Mutations at a nanobody interface with peptidyl-tRNA hydrolase

The target is peptidyl-tRNA hydrolase, a eukaryotic sequence that may be one domain of the full protein.

Target sequence: MNRLRAGILEECKLVLVVRTDLKMDKGKIAAQCSHATLACYKAMQKQNPSLLQHWERYGQTKVALKISTEEEMLALERRAKSAGLCARSILDAGRTQIAAGSRTVLGIGPGPVKLVDQITGHLKLL

Starting nanobody, numbered sequentially along the chain: QVQLQESGGGLVQAGGSLRLSCAASGRTFGIRIVGWFRQAPGKEREFVAAIIRVNDFTYDADSVKGRFAISRDNAKNTVYLQMNSLKPEDTAVYYCAAYVTEISEGRLRYVLYWGQGTQVTVSS

Structure prediction before any mutation:
């Protein structure tokens, strides 16, 4: 099995890609990013526990980035998965500001910074 | 920008001890990992030890395990390498390195900074 690995001085990160076109307020964004973090964590516990432990021991670095369309988000998800990265989308339950089923945040990783940057390095910080 | 300055090198007899210091200055908030590397004449630079800033977890190369210990001053941006039971094969220039995150044009950058090195010479 050819799982992703990180060296001693190679940091990992979890990227949280947020749809700013949905006009979510700060509290909603925080909650949706929290959902994405947990989804990726649970997936990585099964998929690659060694890499998850590396990320945790190095401080659980998280980076919030922004995009403006669902189409971009879906493309990022496909590219991340093709690169061997964990990727999880959060669909909103429809309890607050936006329509039920809206794809609000995409979590990518945790994974090696260099690889994650190939997917998301062109995006701006939220 | 981060600047790293090593100190504490010198000449020591085999079996002796030295403590190296690495003082960081500049935009030190972004430092994530600090490590020590060494380079002997005619050899490639090799990893010695590293410390994770956020939780002080440490990693040692097998060649120095049990003899060297990396640590950090909680109040300062200074990292130490305690070297005990020194051997002639530990003779090298010792370099401090810092893995740093920086923000440029709204994007994260990851940069590895190096010190200028400090000579350690172990005589038999």
């Amino acid at each position: 099995m050819n799982r992703l690995r990180a060296g001693i001085l190679e940091e990992c990160k979890l990227v949280l890609v947020v749809r700013t076109d949905l006009k979510m307020d700060k509290g909603k964004i925080a909650a949706q990013c929290s959902h994405a973090t947990l989804a990726c964590y649970k997936a990585m516990q099964k998929q690659n526990p060694s890499l998850l432990q590396h990320w945790e021991r190095y401080g659980q670095t998280k980076v919030a980035l922004k995009i403006s369309t669902e189409e971009e988000m879906l493309a990022l998800e496909r590219r991340a998965k093709s690169a061997g990265l964990c990727a999880r989308s959060i669909l909103d339950a429809g309890r607050t500001q936006i329509a039920a089923g809206s794809r609000t945040v995409l979590g990518i990783g945790p994974g090696p910074v260099k690889l994650v940057d190939q997917i998301t390095g062109h995006l701006k910080l939220l | 920008q981060v600047q790293l300055q090593e100190s504490g090198g010198g000449l020591v007899q085999a079996g002796g001890s030295l403590r190296l210091s690495c003082a960081a200055s500049g935009r030190t908030f972004g430092i994530r990992i600090v490590g020590w590397f060494r380079q002997a004449p005619g050899k490639e630079r090799e990893f010695v030890a590293a410390i994770i800033r956020v939780n002080d977890f440490t990693y040692d190369a097998d060649s120095v395990k049990g003899r060297f210990a990396i640590s950090r001053d909680n109040a300062k941006n200074t990292v130490y390498l305690q070297m005990n039971s020194l051997k002639p094969e530990d003779t090298a220039v010792y370099y401090c390195a810092a893995y740093v995150t920086e923000i440029s044009e709204g994007r994260l950058r990851y940069v590895l900074y190096w010190g200028q090195g400090t000579q350690v010479t172990v005589s038999s």

Every structure and every binding outcome below was computed by a model; none was measured in an experiment.

1. The first mutant carried tyrosine 59 to lysine in CDR2 and glutamate 105 to aspartate in CDR3. Computed binding went up, so both mutations were kept in the parent sequence. Tyr59 had packed against the target's Ile8 and Tyr58; Lys59 kept only Ile8. Glu105 had made little contact with the target's Lys124, whereas Asp105 formed a salt bridge with it. The binder's Arg107 also moved its packing from the target's His122 to Lys124. The new pairing of opposite charges may have helped, but the two mutations were not separated.

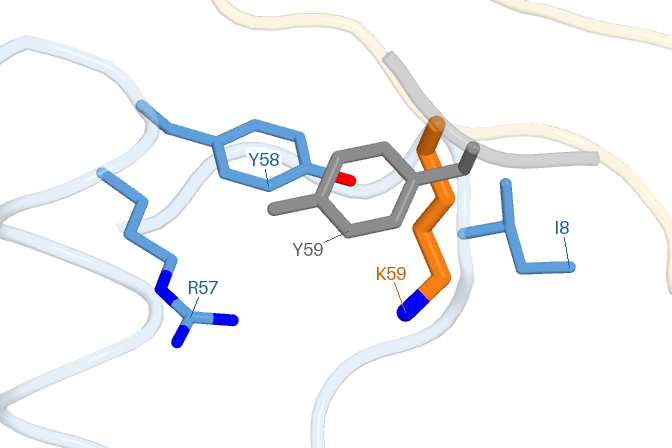
Close-up of tyrosine 59 to lysine, with the old side chain in gray, the new one in orange and the target's Ile8, Arg57 and Tyr58 in blue. The close-ups each come from a single predicted structure, whose polar contacts are dashed; the description keeps to bonds found in a majority of the models.

2. The next mutant combined alanine 50 to proline in CDR2 with arginine 107 to leucine in CDR3. Computed binding was essentially unchanged, and the parent sequence stayed as it was. Position 50 only grazed the target in either form, near Leu9 and, with proline, Ile8 as well. Arg107 had hydrogen-bonded to the backbone of the target's His122 while packing on Lys124, a residue of like charge. Leu107 kept the packing but not the hydrogen bond. Losing that bond and easing the charge repulsion may have roughly cancelled out.

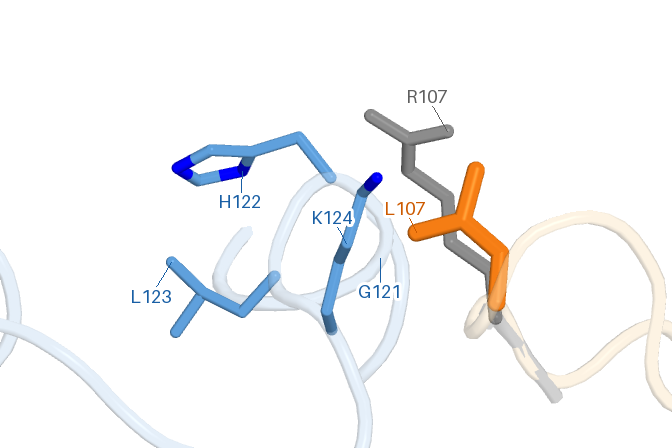
Close-up of arginine 107 to leucine, with the target's Gly121, His122, Leu123 and Lys124.

3. Here arginine 32 to serine in CDR1 was paired with tyrosine 99 to tryptophan in CDR3. The mutant underperformed the parent sequence in silico, and neither mutation was kept. Arg32 had packed on the target's Glu11, formed a salt bridge with it and hydrogen-bonded to Thr61. Ser32 managed only a hydrogen bond to Glu11. Trp99 gave up Tyr99's packing on Glu11 but gained a hydrogen bond to the backbone of the target's Leu9. Losing a positive charge opposite an acid is a likely contributor, though the tryptophan cannot be cleared.

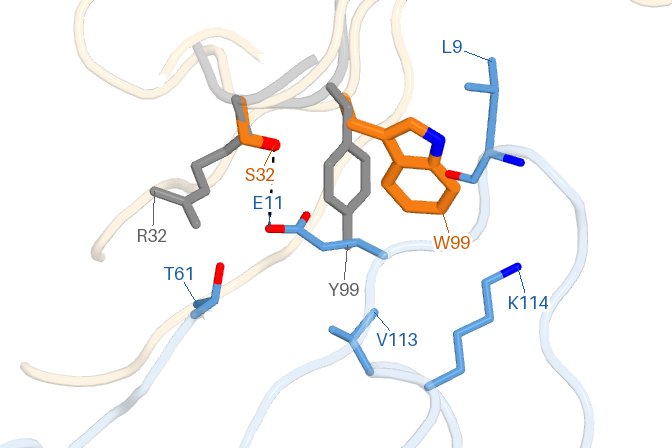
Close-up of arginine 32 to serine and tyrosine 99 to tryptophan, with the target's Leu9, Glu11, Thr61, Val113 and Lys114.

4. This mutant had phenylalanine 57 to tyrosine in CDR2 and tyrosine 99 to leucine in CDR3. It scored level with the parent sequence, which was retained. Phe57 had packed on the target's Arg57; Tyr57 did the same and reached Tyr58 too. Leu99 still packed on the target's Glu11, as Tyr99 had. Both positions kept their main neighbors, which is probably why little changed.

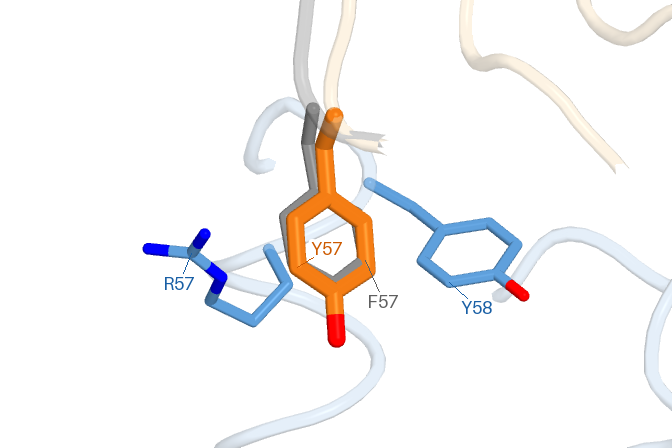
Close-up of phenylalanine 57 to tyrosine, with the target's Arg57 and Tyr58.

5. The fifth mutant joined isoleucine 52 to valine in CDR2 with aspartate 105 to glutamate in CDR3, undoing one of the mutations already kept. There was no real difference by the score, and Ile52 and Asp105 remained in the parent sequence. Val52 packed on the target's Tyr58 just as Ile52 had. Glu105 lost the salt bridge with the target's Lys124 and hardly touched it. Glutamate still places a negative charge in that neighborhood, which may be why the loss cost so little. It also suggests that the salt bridge alone need not account for the first mutant's gain.

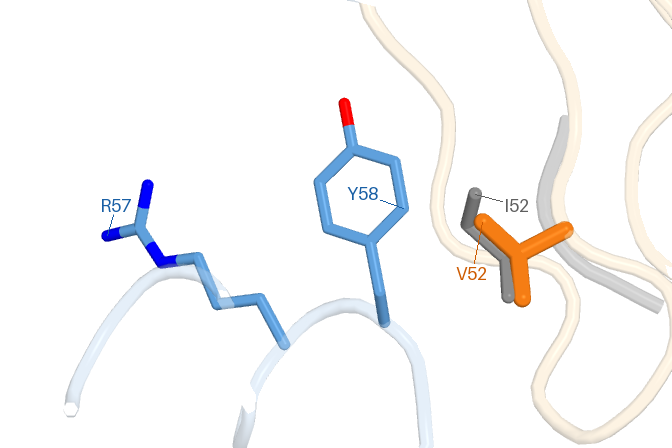
Close-up of isoleucine 52 to valine, with the target's Arg57 and Tyr58.

6. Valine 54 to tyrosine in CDR2 came with leucine 112 to valine in CDR3. Computed binding held steady, and the parent sequence was not replaced. Val54 had made only marginal contact with the target's Tyr58 and Gly59, while the larger Tyr54 packed on Gly59. Leu112 had brushed the target's Leu9; Val112 had no lasting contact. Elsewhere, the binder's Phe47, Ala50 and Tyr99 gained packing on Leu9, Ile33 lost it, and Tyr110 stopped packing on the target's Lys13. These gains and losses may have balanced.

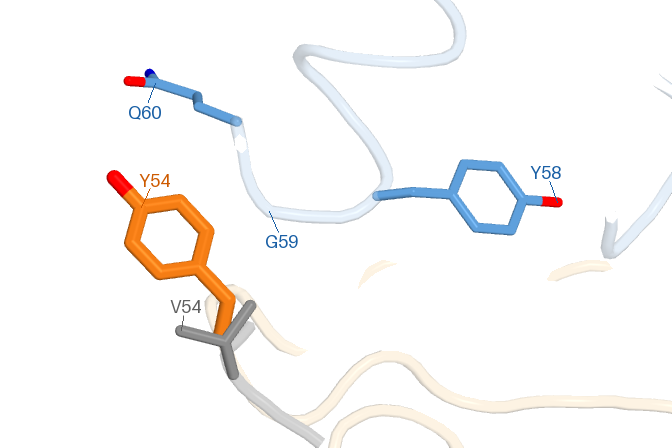
Close-up of valine 54 to tyrosine, with the target's Tyr58, Gly59 and Gln60.

7. The mutations in this mutant were arginine 32 to methionine in CDR1 and tyrosine 110 to phenylalanine in CDR3. It was inferior by the score and was not carried forward. In the parent sequence, Arg32 held its salt bridge with the target's Glu11, and Tyr110 hydrogen-bonded to Lys13 while packing on Lys13 and Val113. The model could not place the mutant reliably, so its new contacts cannot be read. Neither replacement has a polar group to restore the lost interactions, a plausible reason for the drop.

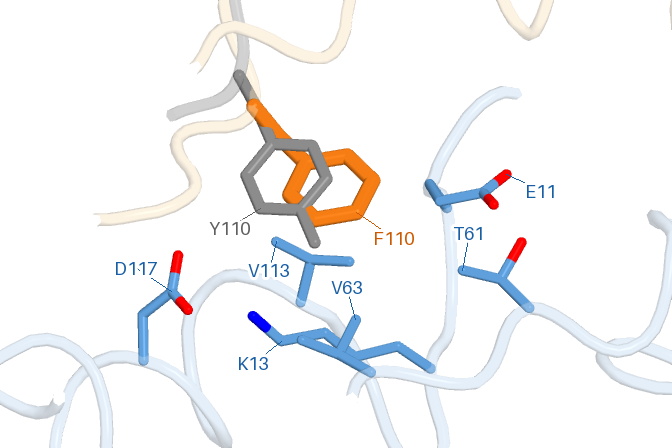
Close-up of tyrosine 110 to phenylalanine, with the target's Glu11, Lys13, Thr61, Val63, Val113 and Asp117.

8. Two CDR3 mutations came next: tyrosine 99 to arginine and leucine 108 to histidine. The mutant outperformed the parent sequence in silico, and Arg99 and His108 were both kept. Tyr99 had packed on the target's Glu11; Arg99 instead hydrogen-bonded to the backbone of Leu9. His108 kept Leu108's packing on the target's Val63 and added Leu125. Around them, the binder's Ile33 gained packing on Glu11, Arg107 returned from Lys124 to His122, and Ile103 lost Leu125. A positive charge at position 99 may suit a stretch of target that includes Glu10 and Glu11, but the histidine could equally have contributed.

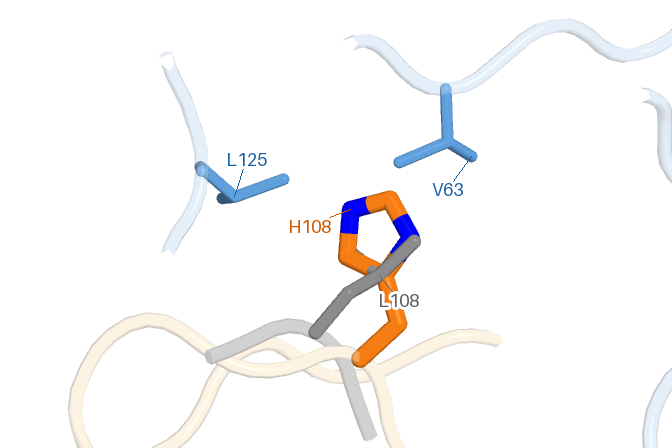
Close-up of leucine 108 to histidine, with the target's Val63 and Leu125.

9. Arginine 107 to tyrosine and tyrosine 110 to arginine, both in CDR3, made up this mutant. Computed binding went down, and the parent sequence was left alone. Arg107 had hydrogen-bonded to the backbone of the target's Gly121 and His122; Tyr107 kept only the bond to His122, though it packed on His122, Leu123 and Lys124. Arg110 gained a salt bridge with the target's Glu11 but gave up Tyr110's hydrogen bond to Lys13. The binder's Arg99 also lost its bond to the backbone of Leu9. The lost hydrogen bonds may have outweighed the new salt bridge.

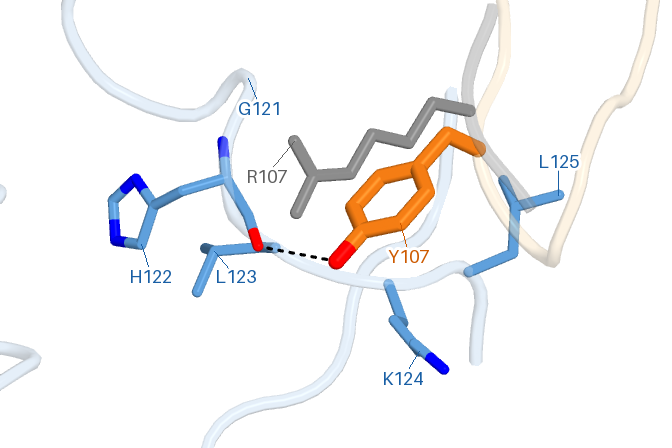
Close-up of arginine 107 to tyrosine, with the target's Gly121, His122, Leu123, Lys124 and Leu125.

10. Phenylalanine 57 to tyrosine in CDR2 was then combined with arginine 107 to tyrosine in CDR3. This mutant was also inferior by the score, and Phe57 and Arg107 stayed. Tyr57 kept its packing on the target's Arg57 and added a hydrogen bond to it. Tyr107 packed on the target's His122, Leu123 and Lys124 but lost both of Arg107's backbone hydrogen bonds. The binder's Tyr110 lost its hydrogen bond to Lys13 and packed on Glu11, while Ile103 gained Leu125. The net loss of polar contacts in CDR3 is a reasonable suspect.

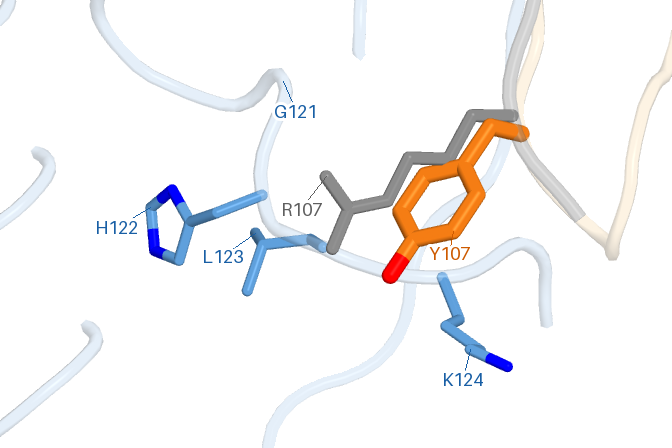
Close-up of arginine 107 to tyrosine, with the target's Gly121, His122, Leu123 and Lys124.

11. Phenylalanine 57 to tyrosine appeared again, now with arginine 109 to asparagine in CDR3. Computed binding went up, and Tyr57 and Asn109 entered the parent sequence. Tyr57 again packed on and hydrogen-bonded to the target's Arg57. Position 109 had no steady target contact before or after. Nearby, Asp105 gained packing on the target's Lys124 and a hydrogen bond to the backbone of Leu125, and the backbone of Gly106 bonded to Lys13. Arg107 lost its contacts with His122 but also its closeness to the like-charged Lys124. The rearranged CDR3 may explain the gain better than Tyr57 alone, since that residue had brought no gain in two earlier pairings.

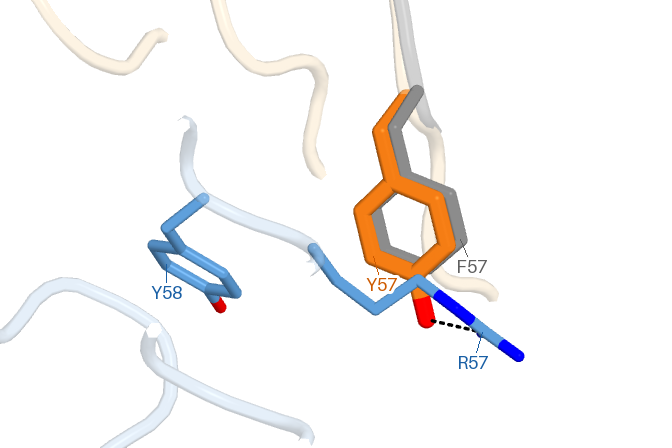
Close-up of phenylalanine 57 to tyrosine, with the target's Arg57 and Tyr58.

12. This mutant changed tyrosine 57 to tryptophan in CDR2 and threonine 101 to arginine in CDR3. It underperformed in silico, so Tyr57 and Thr101 were retained. Trp57 still packed on the target's Arg57 but lost the hydrogen bond. Thr101 had hydrogen-bonded to the target's Glu11; Arg101 found no steady partner. Asp105 lost its salt bridge with Lys124 and its bond to the backbone of Leu125. New hydrogen bonds from Arg32 to the backbone of Tyr58 and from Arg107 to that of Gly121 apparently did not make up for these lost polar contacts.

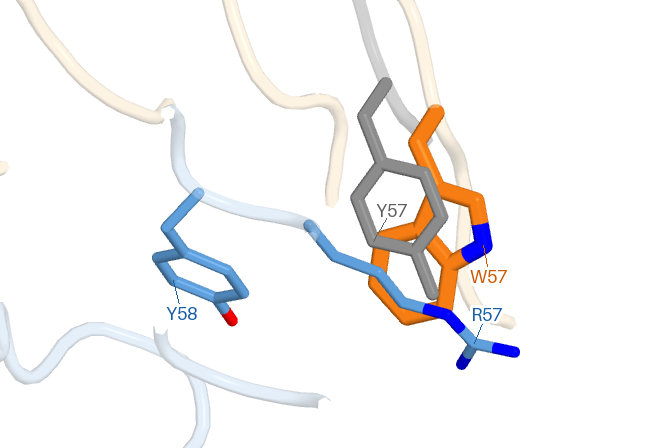
Close-up of tyrosine 57 to tryptophan, with the target's Arg57 and Tyr58.

13. Arginine 107 to tyrosine and tyrosine 110 to arginine returned as a pair, this time alongside Tyr57 and Asn109. The mutant was superior by the score, and both mutations were kept. Tyr107 packed on the target's Asp117 and Gly121, as Arg107 had in this parent sequence. Arg110 kept Tyr110's packing on Val113 but dropped Lys114. These small changes do not really explain the gain. The same pair had done worse earlier, when Tyr110 had a hydrogen bond to Lys13 to lose; here it had none, which may be part of the difference.

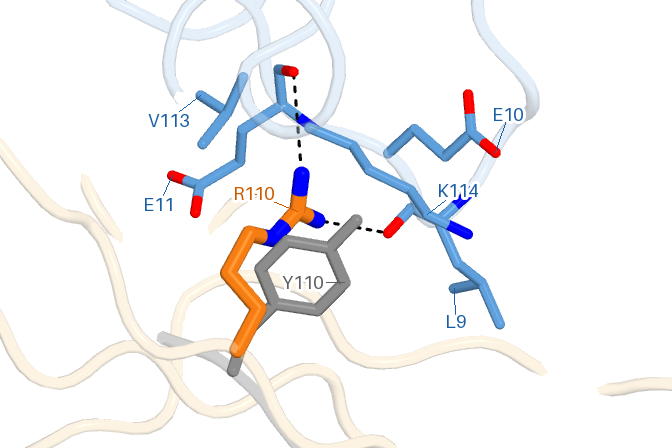
Close-up of tyrosine 110 to arginine, with the target's Leu9, Glu10, Glu11, Val113 and Lys114.

14. Isoleucine 52 to methionine in CDR2 was tested with threonine 101 to alanine in CDR3. Computed binding went down sharply, and the parent sequence stood. Met52 still packed on the target's Tyr58. Ala101 could not replace Thr101's hydrogen bond to the target's Glu11, having no polar side chain. That loss probably hurt, but the listed contacts seem too small a change to explain so large a fall.

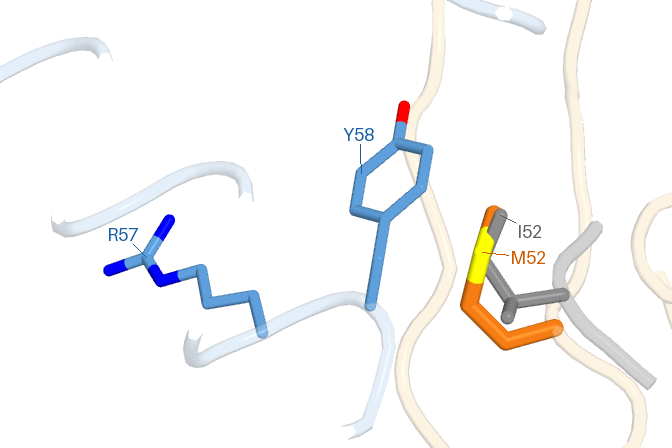
Close-up of isoleucine 52 to methionine, with the target's Arg57 and Tyr58.

15. The same isoleucine 52 to methionine was next joined by phenylalanine 29 to serine in CDR1. By the score this mutant was again far inferior, and neither mutation was kept. Met52 packed on the target's Tyr58 as before, position 29 had no steady target contact in either form, and Arg32 even gained a hydrogen bond to Thr61. The contacts therefore do not explain the drop. Methionine's longer, unbranched side chain may fit poorly here, but losing a large aromatic at position 29 could also have disturbed the loop.

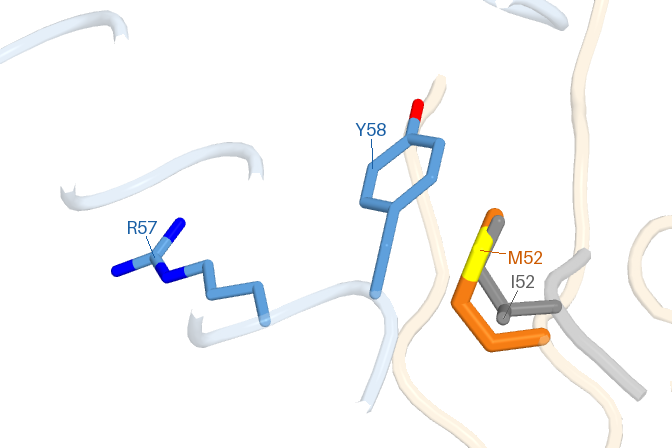
Close-up of isoleucine 52 to methionine, with the target's Arg57 and Tyr58.

16. Asparagine 55 to glycine in CDR2 and arginine 110 to glycine in CDR3 removed two side chains at once. The mutant fell far behind the parent sequence in silico and was dropped. Asn55 had hydrogen-bonded to the backbone of the target's Arg57, and Arg110 had packed on Val113; neither glycine kept a steady contact. The whole predicted pose shifted, and Asp105 lost its packing on Lys124 and its bond to the backbone of Leu125. The two missing side chains may have removed anchors, though their shares cannot be divided.

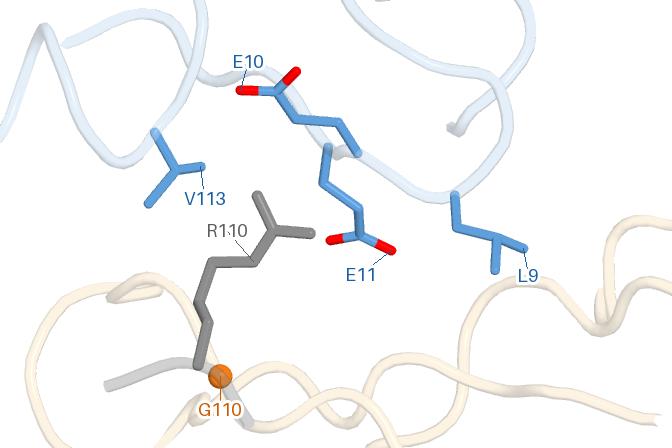
Close-up of arginine 110 to glycine, with the target's Leu9, Glu10, Glu11 and Val113.

17. This mutant paired aspartate 105 to alanine with tyrosine 107 to phenylalanine, both in CDR3. Computed binding went down, and Asp105 and Tyr107 stayed. Asp105 had packed on the target's Lys124 and Leu125, with a salt bridge to the lysine and a hydrogen bond to the leucine's backbone. Ala105 kept only faint contact with Leu123 and Leu125. Phe107 packed on Asp117 and Gly121 just as Tyr107 had. The lost negative charge is the likelier cause, though not an isolated one.

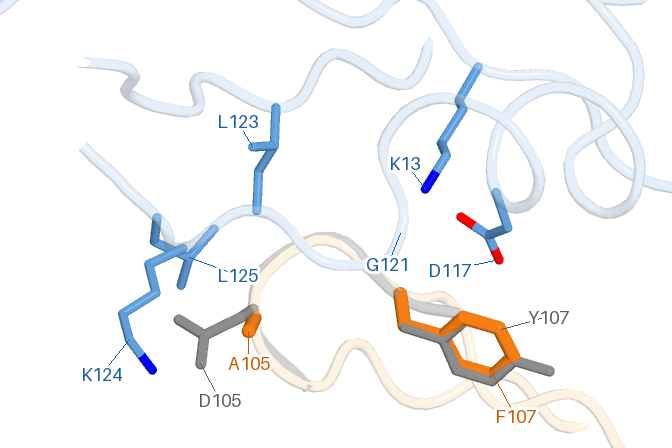
Close-up of aspartate 105 to alanine and tyrosine 107 to phenylalanine, with the target's Lys13, Asp117, Gly121, Leu123, Lys124 and Leu125.

18. The last mutant had isoleucine 33 to threonine in CDR1 and valine 54 to alanine in CDR2. It was far inferior by the score, leaving the parent sequence in place. Ile33 had packed on the target's Leu9 and Tyr58, while Val54 had made only slight contact with Tyr58 and Gly59. No dependable pose was predicted for the mutant, so its contacts are unknown. Threonine is more polar than isoleucine and probably suits that greasy spot less well.

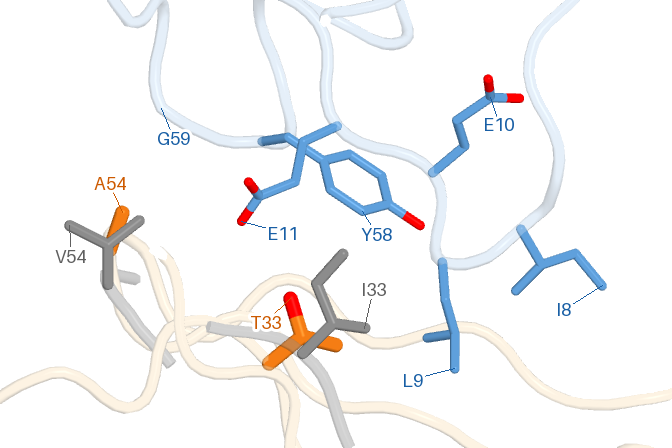
Close-up of isoleucine 33 to threonine and valine 54 to alanine, with the target's Ile8, Leu9, Glu10, Glu11, Tyr58 and Gly59.

The best design overall was therefore the parent sequence left by mutant 13, with computed binding far above that of the starting nanobody. It differs from the start by Tyr57, Lys59, Arg99, Asp105, Tyr107, His108, Asn109 and Arg110.

Final nanobody: QVQLQESGGGLVQAGGSLRLSCAASGRTFGIRIVGWFRQAPGKEREFVAAIIRVNDYTKDADSVKGRFAISRDNAKNTVYLQMNSLKPEDTAVYYCAARVTEISDGYHNRVLYWGQGTQVTVSS

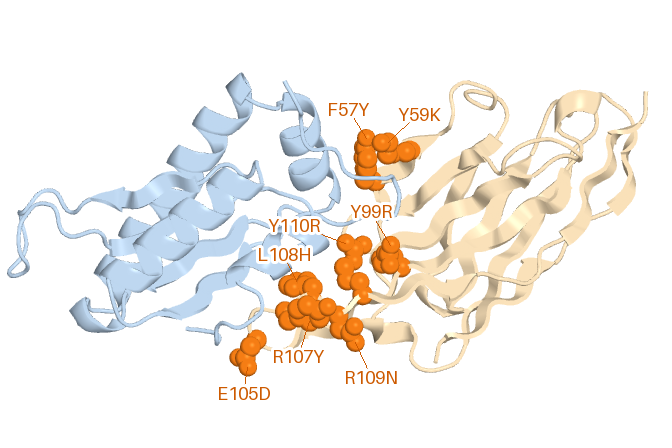
The whole final complex, with the target in pale blue, the binder in pale orange and the side chains that differ from the start as orange spheres.

What does this target want from a binder? In CDR1, the predictions favor arginine at 32, facing the target's Glu11, and a greasy isoleucine at 33 against Leu9 and Tyr58. Serine or methionine at 32 and threonine at 33 all came with losses, though always beside a second mutation.

In CDR2, they favor a compact branched side chain at 52 against Tyr58: valine was tolerated, while methionine appeared in two steep drops. Asparagine at 55 looks worth keeping for its bond to the backbone of Arg57. Position 57 suits an aromatic that packs on Arg57, with tyrosine in the best design and tryptophan unproven. Lys59 was kept, but never tested alone.

In CDR3, an acid at 105 suits the target's Lys124; aspartate and glutamate scored alike in one pairing, and alanine came with a loss. Threonine at 101 can hydrogen-bond to Glu11, and both of its replacements accompanied declines. Arg99 and His108 arrived together, so their shares are unknown. Positions 107 and 110 depend on their surroundings: tyrosine and arginine there did worse in one parent sequence and better in another.

The predictions advise against removing the charges that face Glu11 and Lys124, putting a polar residue at 33, or stripping 55 and 110 to glycine together. They also suggest retesting a pair of mutations once its neighbors have changed.